# Shaping a nanobody against dihydropteroate synthase

A tryptophan in a loop is the landmark of this site on Anaerovibrio dihydropteroate synthase, whose sequence here may cover just one domain. Every structure and binding outcome below is a prediction from a modeled interface, not a measurement.

Target sequence: MESHIITLSPLSSNDIEKELQSIQASARGIEIMKEKLIFRCFRITDVDTRAANILKQTMLSQGAEAAVSAGTVNLSASHTDVIIGATLHQLRNAVARLKEQPWGLEDIAHQIEKEYL

Starting nanobody: EVQLVESGGGVVQPGGSLRLSCAASGFTLSDDIMYWYRQAAGIERELIAAIVTDDIDLYVDSVKGRFTISRDNSENTMYLQMNSLRAEDTGLYYCARNALKVGPDDDPGGPSISWGQGTLVTVSS

The two are predicted to dock like this:
Amino acid sequence: MESHIITLSPLSSNDIEKELQSIQASARGIEIMKEKLIFRCFRITDVDTRAANILKQTMLSQGAEAAVSAGTVNLSASHTDVIIGATLHQLRNAVARLKEQPWGLEDIAHQIEKEYL
Amino acid sequence: EVQLVESGGGVVQPGGSLRLSCAASGFTLSDDIMYWYRQAAGIERELIAAIVTDDIDLYVDSVKGRFTISRDNSENTMYLQMNSLRAEDTGLYYCARNALKVGPDDDPGGPSISWGQGTLVTVSS
Repeated sequence: MESHIITLSPLSSNDIEKELQSIQASARGIEIMKEKLIFRCFRITDVDTRAANILKQTMLSQGAEAAVSAGTVNLSASHTDVIIGATLHQLRNAVARLKEQPWGLEDIAHQIEKEYL
Repeated sequence: EVQLVESGGGVVQPGGSLRLSCAASGFTLSDDIMYWYRQAAGIERELIAAIVTDDIDLYVDSVKGRFTISRDNSENTMYLQMNSLRAEDTGLYYCARNALKVGPDDDPGGPSISWGQGTLVTVSS
């Protein structure tokens, strides 16, 4: 009796549109899905910890993540690097929220938009 | 239908204390980031404090150690306790809301800040 073999293949975020075409997703399906499947992980350096607390809550509200230093929540450090993990869809929603926020968040939002969106 | 109504302003001597309230309706205050701003005559509004979660309060340097932001989720009300008041603290105090949720049915224009009408604080001898 033959067993059914299931193949699991990792995909690169850079190839997502091409991969969606290869399974014959519709043009509309590709437009909807590509930003939800493209993931970015990146670092933002030297962020004011007040801004980092707002940034973290904003990313969490979108189902994304932001890692901050131990001294961020209690403000025992004045600055932190921040590591963001998000899909492009989540970044687009987060950027919209950050554009009116204080302590350098507006500039951070514009830089994320320029780099990834 | 979102409303923010500030109260508790008044006249106080330097070194005195006041407690401001911001009553919220039309949304759950604890779902969002909330702010206090103030505006002195002839100056743009300035941020003074933010409450991000129940555990995270943020302040500008000029009020840190003197002002405390807090909220009572059961009354859907935010507070600003102002101690050691100075003449430069005189101004119109506003609460403001930063909605964290974005959706076509909830906020179709995208995230925006909602403002109260303000409550006047005068610090004079």

Numbering runs sequentially along each chain and follows no antibody scheme. The target's tryptophan, W103, shares the site with helical residues including I54, Q57 and R97. Each variant is built on, and compared with, the best design so far, called the working design.

## The CDR2 contact with target W103

If L58Y in CDR2 and S112H in CDR3 are made, predicted binding is severely compromised. Binder L58 nestles among target R50, I54, L75 and W103, while S112 has no lasting contact. The variant cannot be placed reliably on the target. Tyrosine may be too large for the leucine's niche, though the paired mutations prevent assigning blame. The starting design stays.

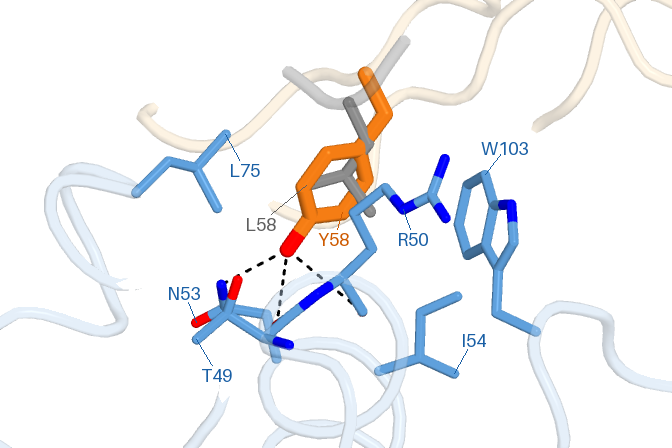
L58Y near target R50, I54, L75 and W103, with the old side chain gray, the new one orange and target residues blue. Only one of the repeated predictions is pictured each time, with dashes for its possible hydrogen bonds; a bond that most other predictions lack is treated as absent in the text.

## CDR3 along the helix bearing target R97

As modeled, A99R with I113L is a gain for binding. Binder A99 only grazes target R97, whereas R99 hydrogen-bonds to it through its own backbone. L113 brushes target E100, as isoleucine does, and also reaches Q101. Either mutation could be responsible, and both enter the working design.

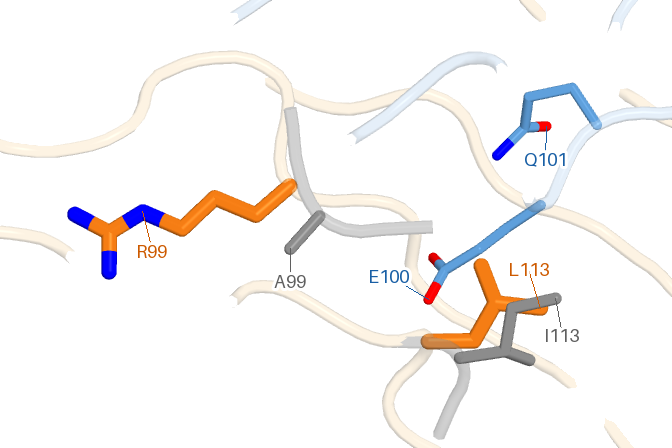
I113L and A99R, with target E100 and Q101.

The predicted outcome of G110K is an improvement in binding. Neither residue makes steady contact with the target, but elsewhere binder N98 gains a hydrogen bond to the backbone of target R97, and L100 meets target T58, while V102 loosens from R97. Replacing a flexible glycine may reshape the loop. K110 is kept.

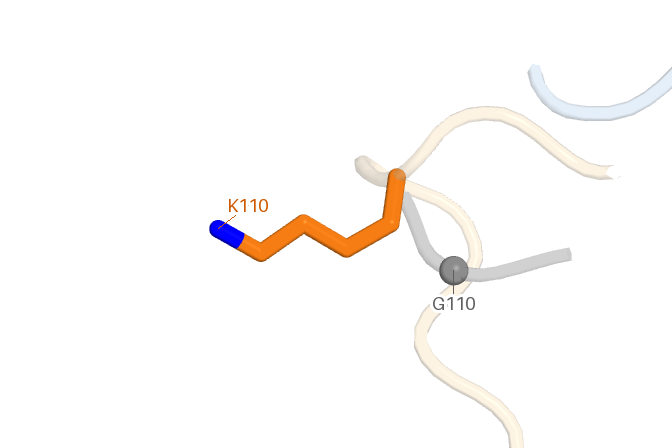
G110K, with no target residue close enough to draw.

When R99E, L100E and D106Q are introduced, modeled binding declines. Position 99 keeps its backbone bond and no longer puts a positive charge beside target R97, but Q106 loses the salt bridge that D106 makes to that arginine. E100 of the binder hydrogen-bonds to target T58 while giving up leucine's packing on Q57 and S61. These losses plausibly outweigh the gains, and the set is dropped.

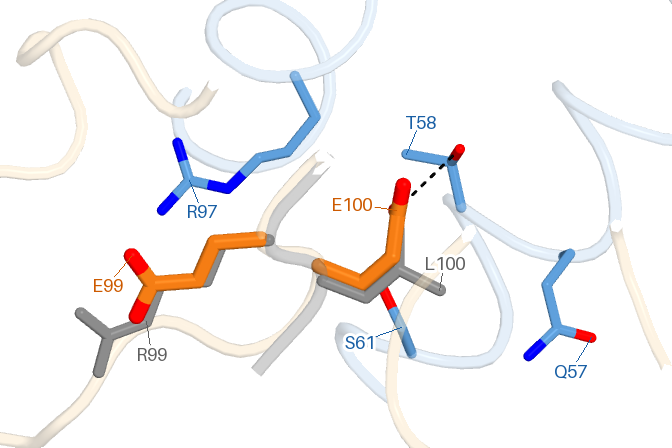
L100E and R99E, with target Q57, T58, S61 and R97.

For N98D with R99A, the model expects binding to fall sharply. Binder D98 hydrogen-bonds to target Q101 but lacks asparagine's packing there and its bond to the R97 backbone, perhaps because aspartate has no side-chain donor. A99 retains its backbone bond, while binder L100 loses contacts with target T58, Q62 and R97. Neither mutation is kept.

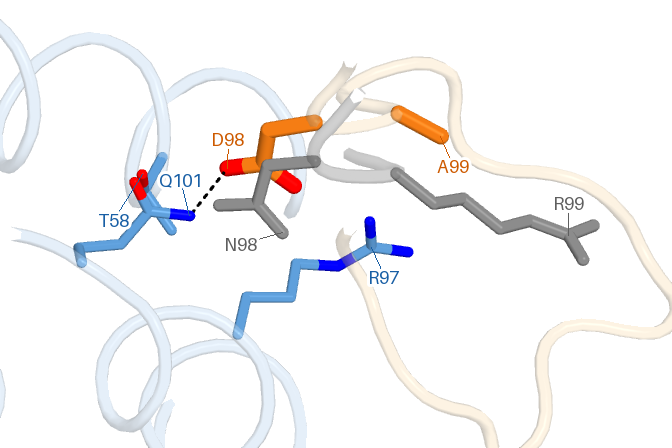
N98D and R99A, with target T58, R97 and Q101.

## Across the CDR loops

If I33L in CDR1 and L113I in CDR3 are made, binding is expected to suffer. Binder I33 rests against target I54 and Q57, but leucine only skims I54 and T58. Likewise, I113 makes lighter contact with target E100 than L113 does. The swaps preserve size and hydrophobicity, suggesting that branching matters at one or both positions. The working design stands.

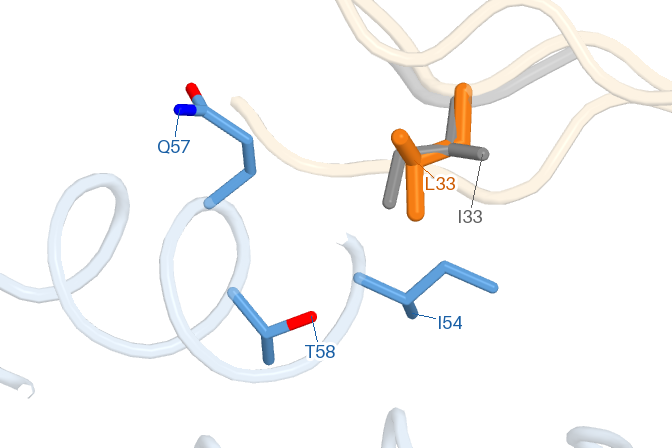
I33L, with target I54, Q57 and T58.

By this prediction, combining L58K, N98S and G109R is a heavy loss for binding. No dependable pose emerges, so the new contacts are unknown. Lysine would bring a charge into L58's largely nonpolar surroundings, and serine may fall short of N98's partners, target R97 and Q101. Binder G109 has no steady contact to lose. All are discarded.

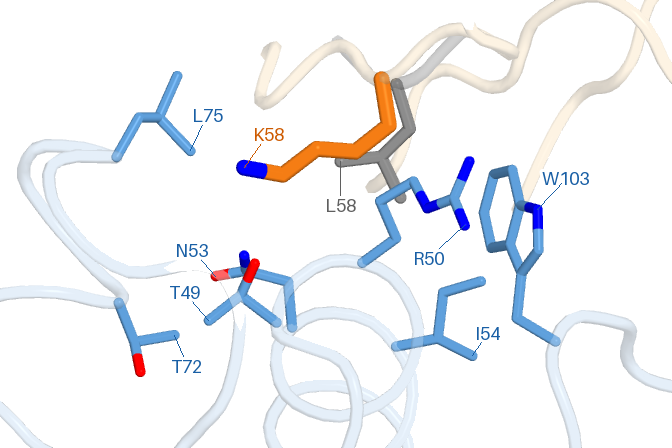
L58K, with target R50, I54, L75 and W103.

The computed outcome of K101E with V102I in CDR3 is weaker binding. Binder E101 forms a backbone hydrogen bond to target R97, which lysine merely brushes, and position 102 stays peripheral near target N93 and R97. The contacts do not explain the decline, and the pair is left behind.

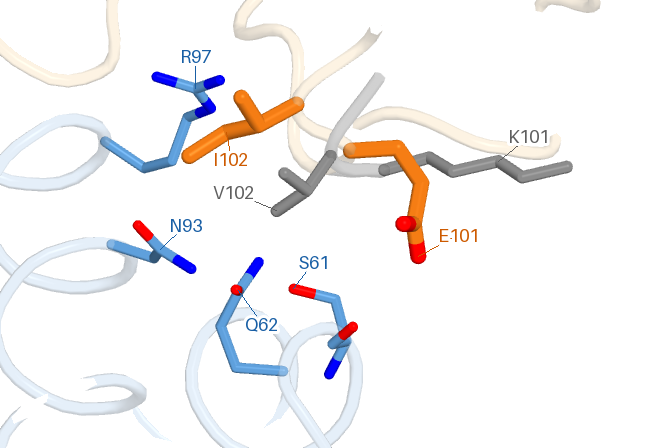
V102I and K101E, with target S61, Q62, N93 and R97.

## Around the helix bearing target I54

When I56P is introduced into CDR2, predicted binding declines steeply. Binder I56 lies against target N53 and V73, whereas the proline variant finds no convincing placement. Proline shortens the side chain's reach and constrains the backbone, either of which could disturb the fit. I56 stays.

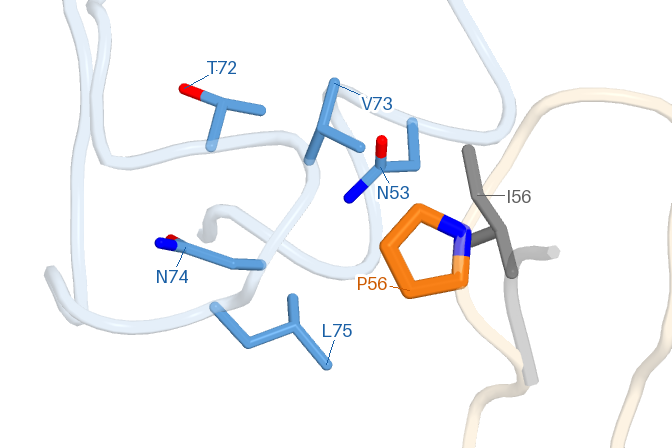
I56P laid onto the earlier design's pose, with target N53, V73 and L75.

For I56L, the model expects binding to fall. Leucine still meets target N53 but loses V73, and added packing between binder V60 and target W103 apparently does not compensate. Isoleucine's shape seems to matter beyond its greasiness, and it is retained.

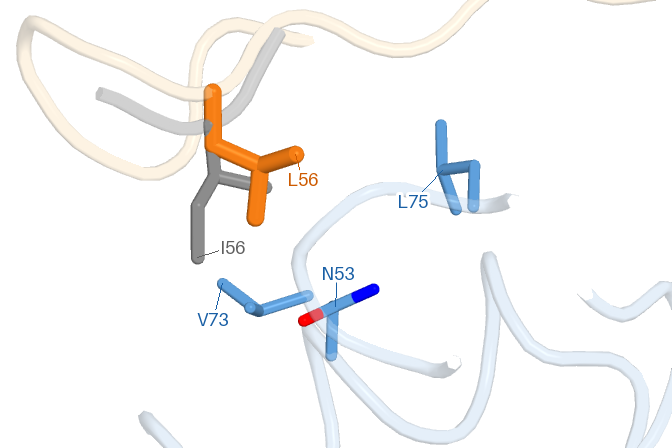
I56L, with target N53, V73 and L75.

If I33D is made in CDR1, binding is predicted to be badly compromised. Isoleucine covers target I54 and Q57, while the aspartate variant yields no trustworthy pose. Burying a short, charged side chain against hydrophobic I54 is probably costly. I33 remains.

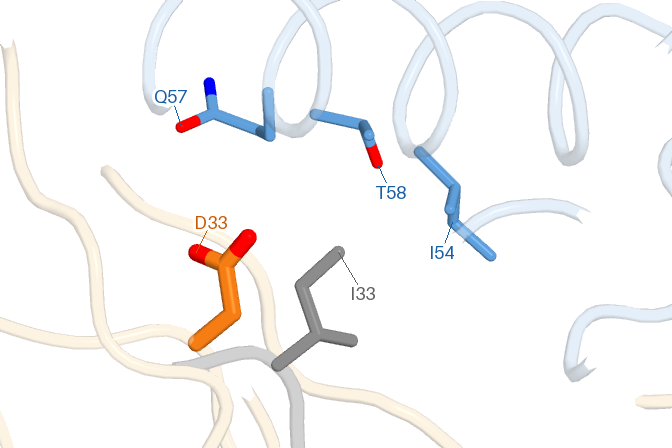
I33D, with target I54, Q57 and T58.

In the model's view, L100N in CDR3 is a loss for binding. Leucine spreads over target Q57, T58 and S61. Asparagine trades that packing for hydrogen bonds to S61, and binder I33 also slips off target I54. Polar bonds seem a poor substitute for nonpolar coverage here, so L100 stays.

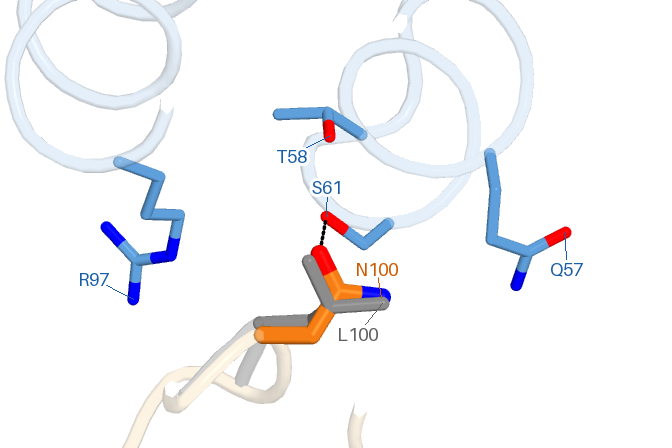
L100N, with target Q57, T58, S61 and R97.

The expected outcome of D57M and Y59R in CDR2, together with L100N, is reduced binding. Binder position 57 grazes target L75 either way, and R59 loses the backbone hydrogen bond that Y59 makes to target R50. N100 bonds to and packs against target S61 but again leaves Q57 and T58. Since L100N is unfavorable alone, the other mutations cannot be judged. None is adopted.

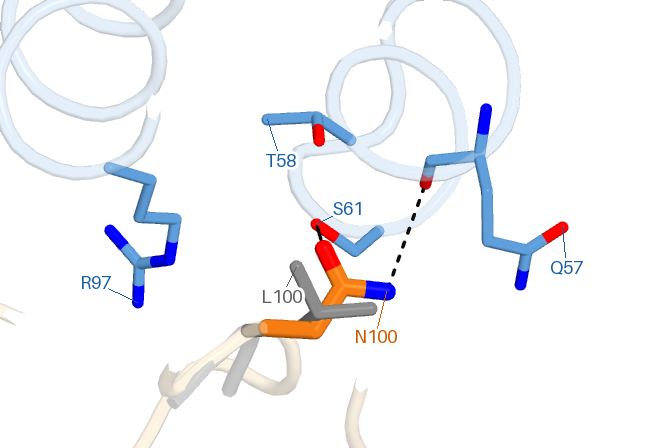
L100N in this combination, with target Q57, T58, S61 and R97.

## CDR3 beside target E100 and Q101

When L113Y enters the working design, computed binding declines. Tyrosine preserves the packing on target E100 and adds a hydrogen bond to its backbone. However, binder D106 loses its salt bridge to target R97, and binder Y35 and L100 lose packing on target Q101 and T58, respectively. The larger ring may displace its neighbors. L113 is retained.

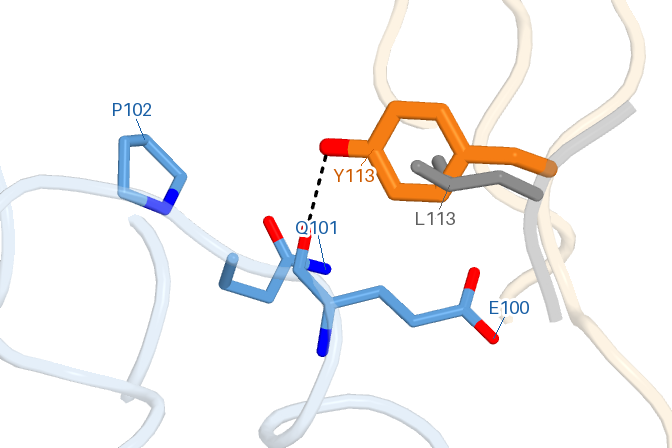
L113Y, with target E100, Q101 and P102.

For D57T with S112Y, the model expects binding to rise. Binder T57 remains at the fringe of target L75. Where S112 packs only against target R97, Y112 also covers A96 and bonds through its backbone to E100. Binder Y35 gains packing on target P102, and N98 a hydrogen bond to Q101. The contacts point toward position 112 without isolating it, and both mutations carry forward.

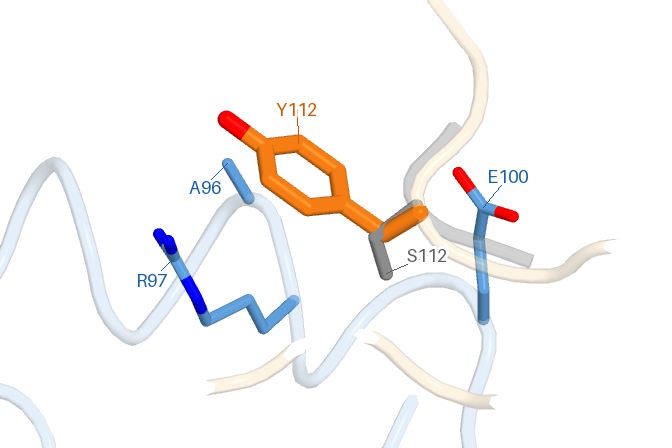
S112Y, with target A96, R97 and E100.

If N98Y, D106E and Y112S are made, predicted binding improves. Binder N98 engages just target Q101, whereas Y98 spans I54, R97 and Q101 and hydrogen-bonds to T58, linking the site's helices. The restored S112 gives up tyrosine's packing but hydrogen-bonds to target E100 and Q101. E106 loses the R97 salt bridge and L100 leaves target T58, while framework D61 gains a salt bridge to target R50. Y98 is a plausible driver, though untested alone. The whole set is kept.

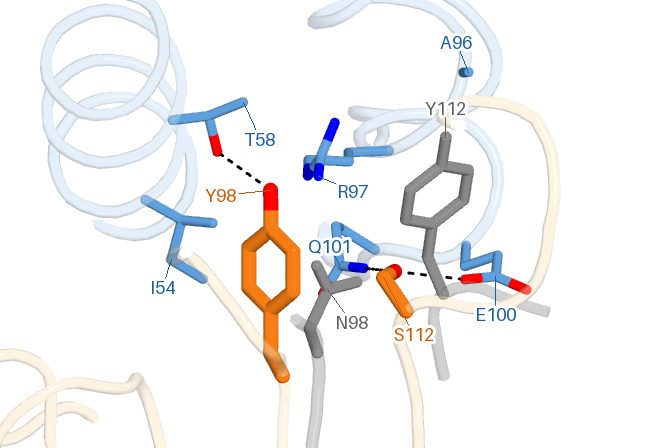
N98Y and Y112S, with target I54, T58, R97, E100 and Q101.

## The surface facing target I54 and W103

As modeled, A50L in CDR2 with G109N and L113F in CDR3 is a large loss for binding. Binder A50 touches target W103, and leucine additionally reaches I54, but binder I33 and Y35 lose their hold on I54, and I33 also leaves Q57. Positions 109 and 113 keep their partners, target A96 and E100. Crowding by L50 may outweigh new contacts from binder Y98 and S112. The working design is unchanged.

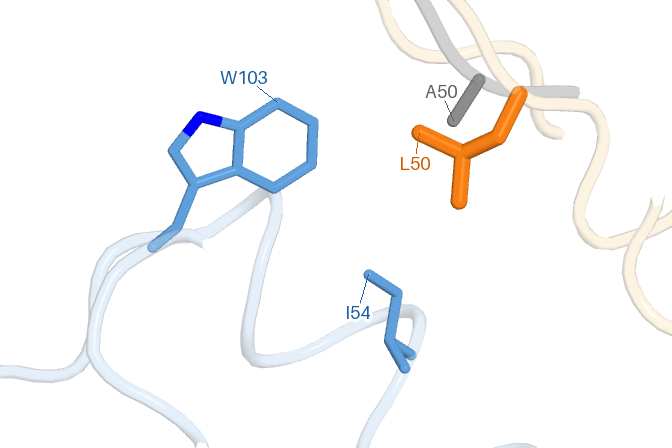
A50L, with target I54 and W103.

The predicted outcome of I33Y is a steep drop in binding. Tyrosine keeps contact with target Q57 and hydrogen-bonds to T58 and the I54 backbone, but no longer packs on I54. Despite some gains elsewhere, binder Y35 loses target I54 and P102, and A50 loses W103. The bulky ring may pry this patch apart, and I33 stays.

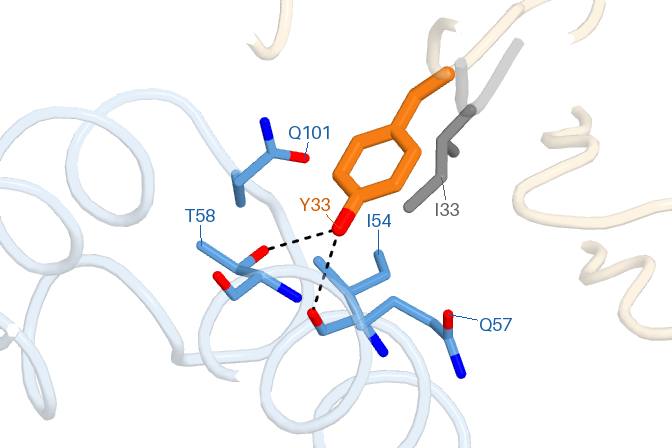
I33Y, with target I54, Q57, T58 and Q101.

## The whole interface

The best design overall carries D57T, N98Y, A99R, D106E, G110K and I113L, and is predicted to bind far better than the start, with a confidently modeled interface.

Final nanobody: EVQLVESGGGVVQPGGSLRLSCAASGFTLSDDIMYWYRQAAGIERELIAAIVTDDITLYVDSVKGRFTISRDNSENTMYLQMNSLRAEDTGLYYCARYRLKVGPDEDPGKPSLSWGQGTLVTVSS

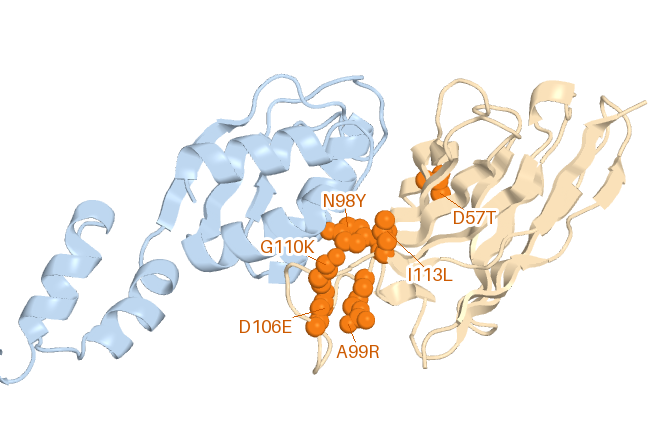
The final complex, with the target pale blue, the binder pale orange and side chains that differ from the start as orange spheres.

The predictions favor a closely fitted hydrophobic surface over target I54, P102 and W103, supplied by binder I33, Y35, L47, A50, L58 and V60. Isoleucine is preferred at binder position 33 and at 56, which reaches target V73, while leucine at 100 covers target Q57 and S61. Combined mutations suggest, less firmly, keeping position 50 small, 58 a leucine and 98 a tyrosine.

Around that core, the favored design pairs binder Y59 and D61 with target R50, and binder Y35 and S112 with target Q101. Leucine suits position 113 against target E100, and lysine beats glycine at 110, apparently indirectly. The predictions argue against charge or extra bulk at binder 33 and probably 58, proline at 56, and polar replacements at 100. Above all, they disfavor adding hydrogen bonds at the expense of snug nonpolar packing in the core.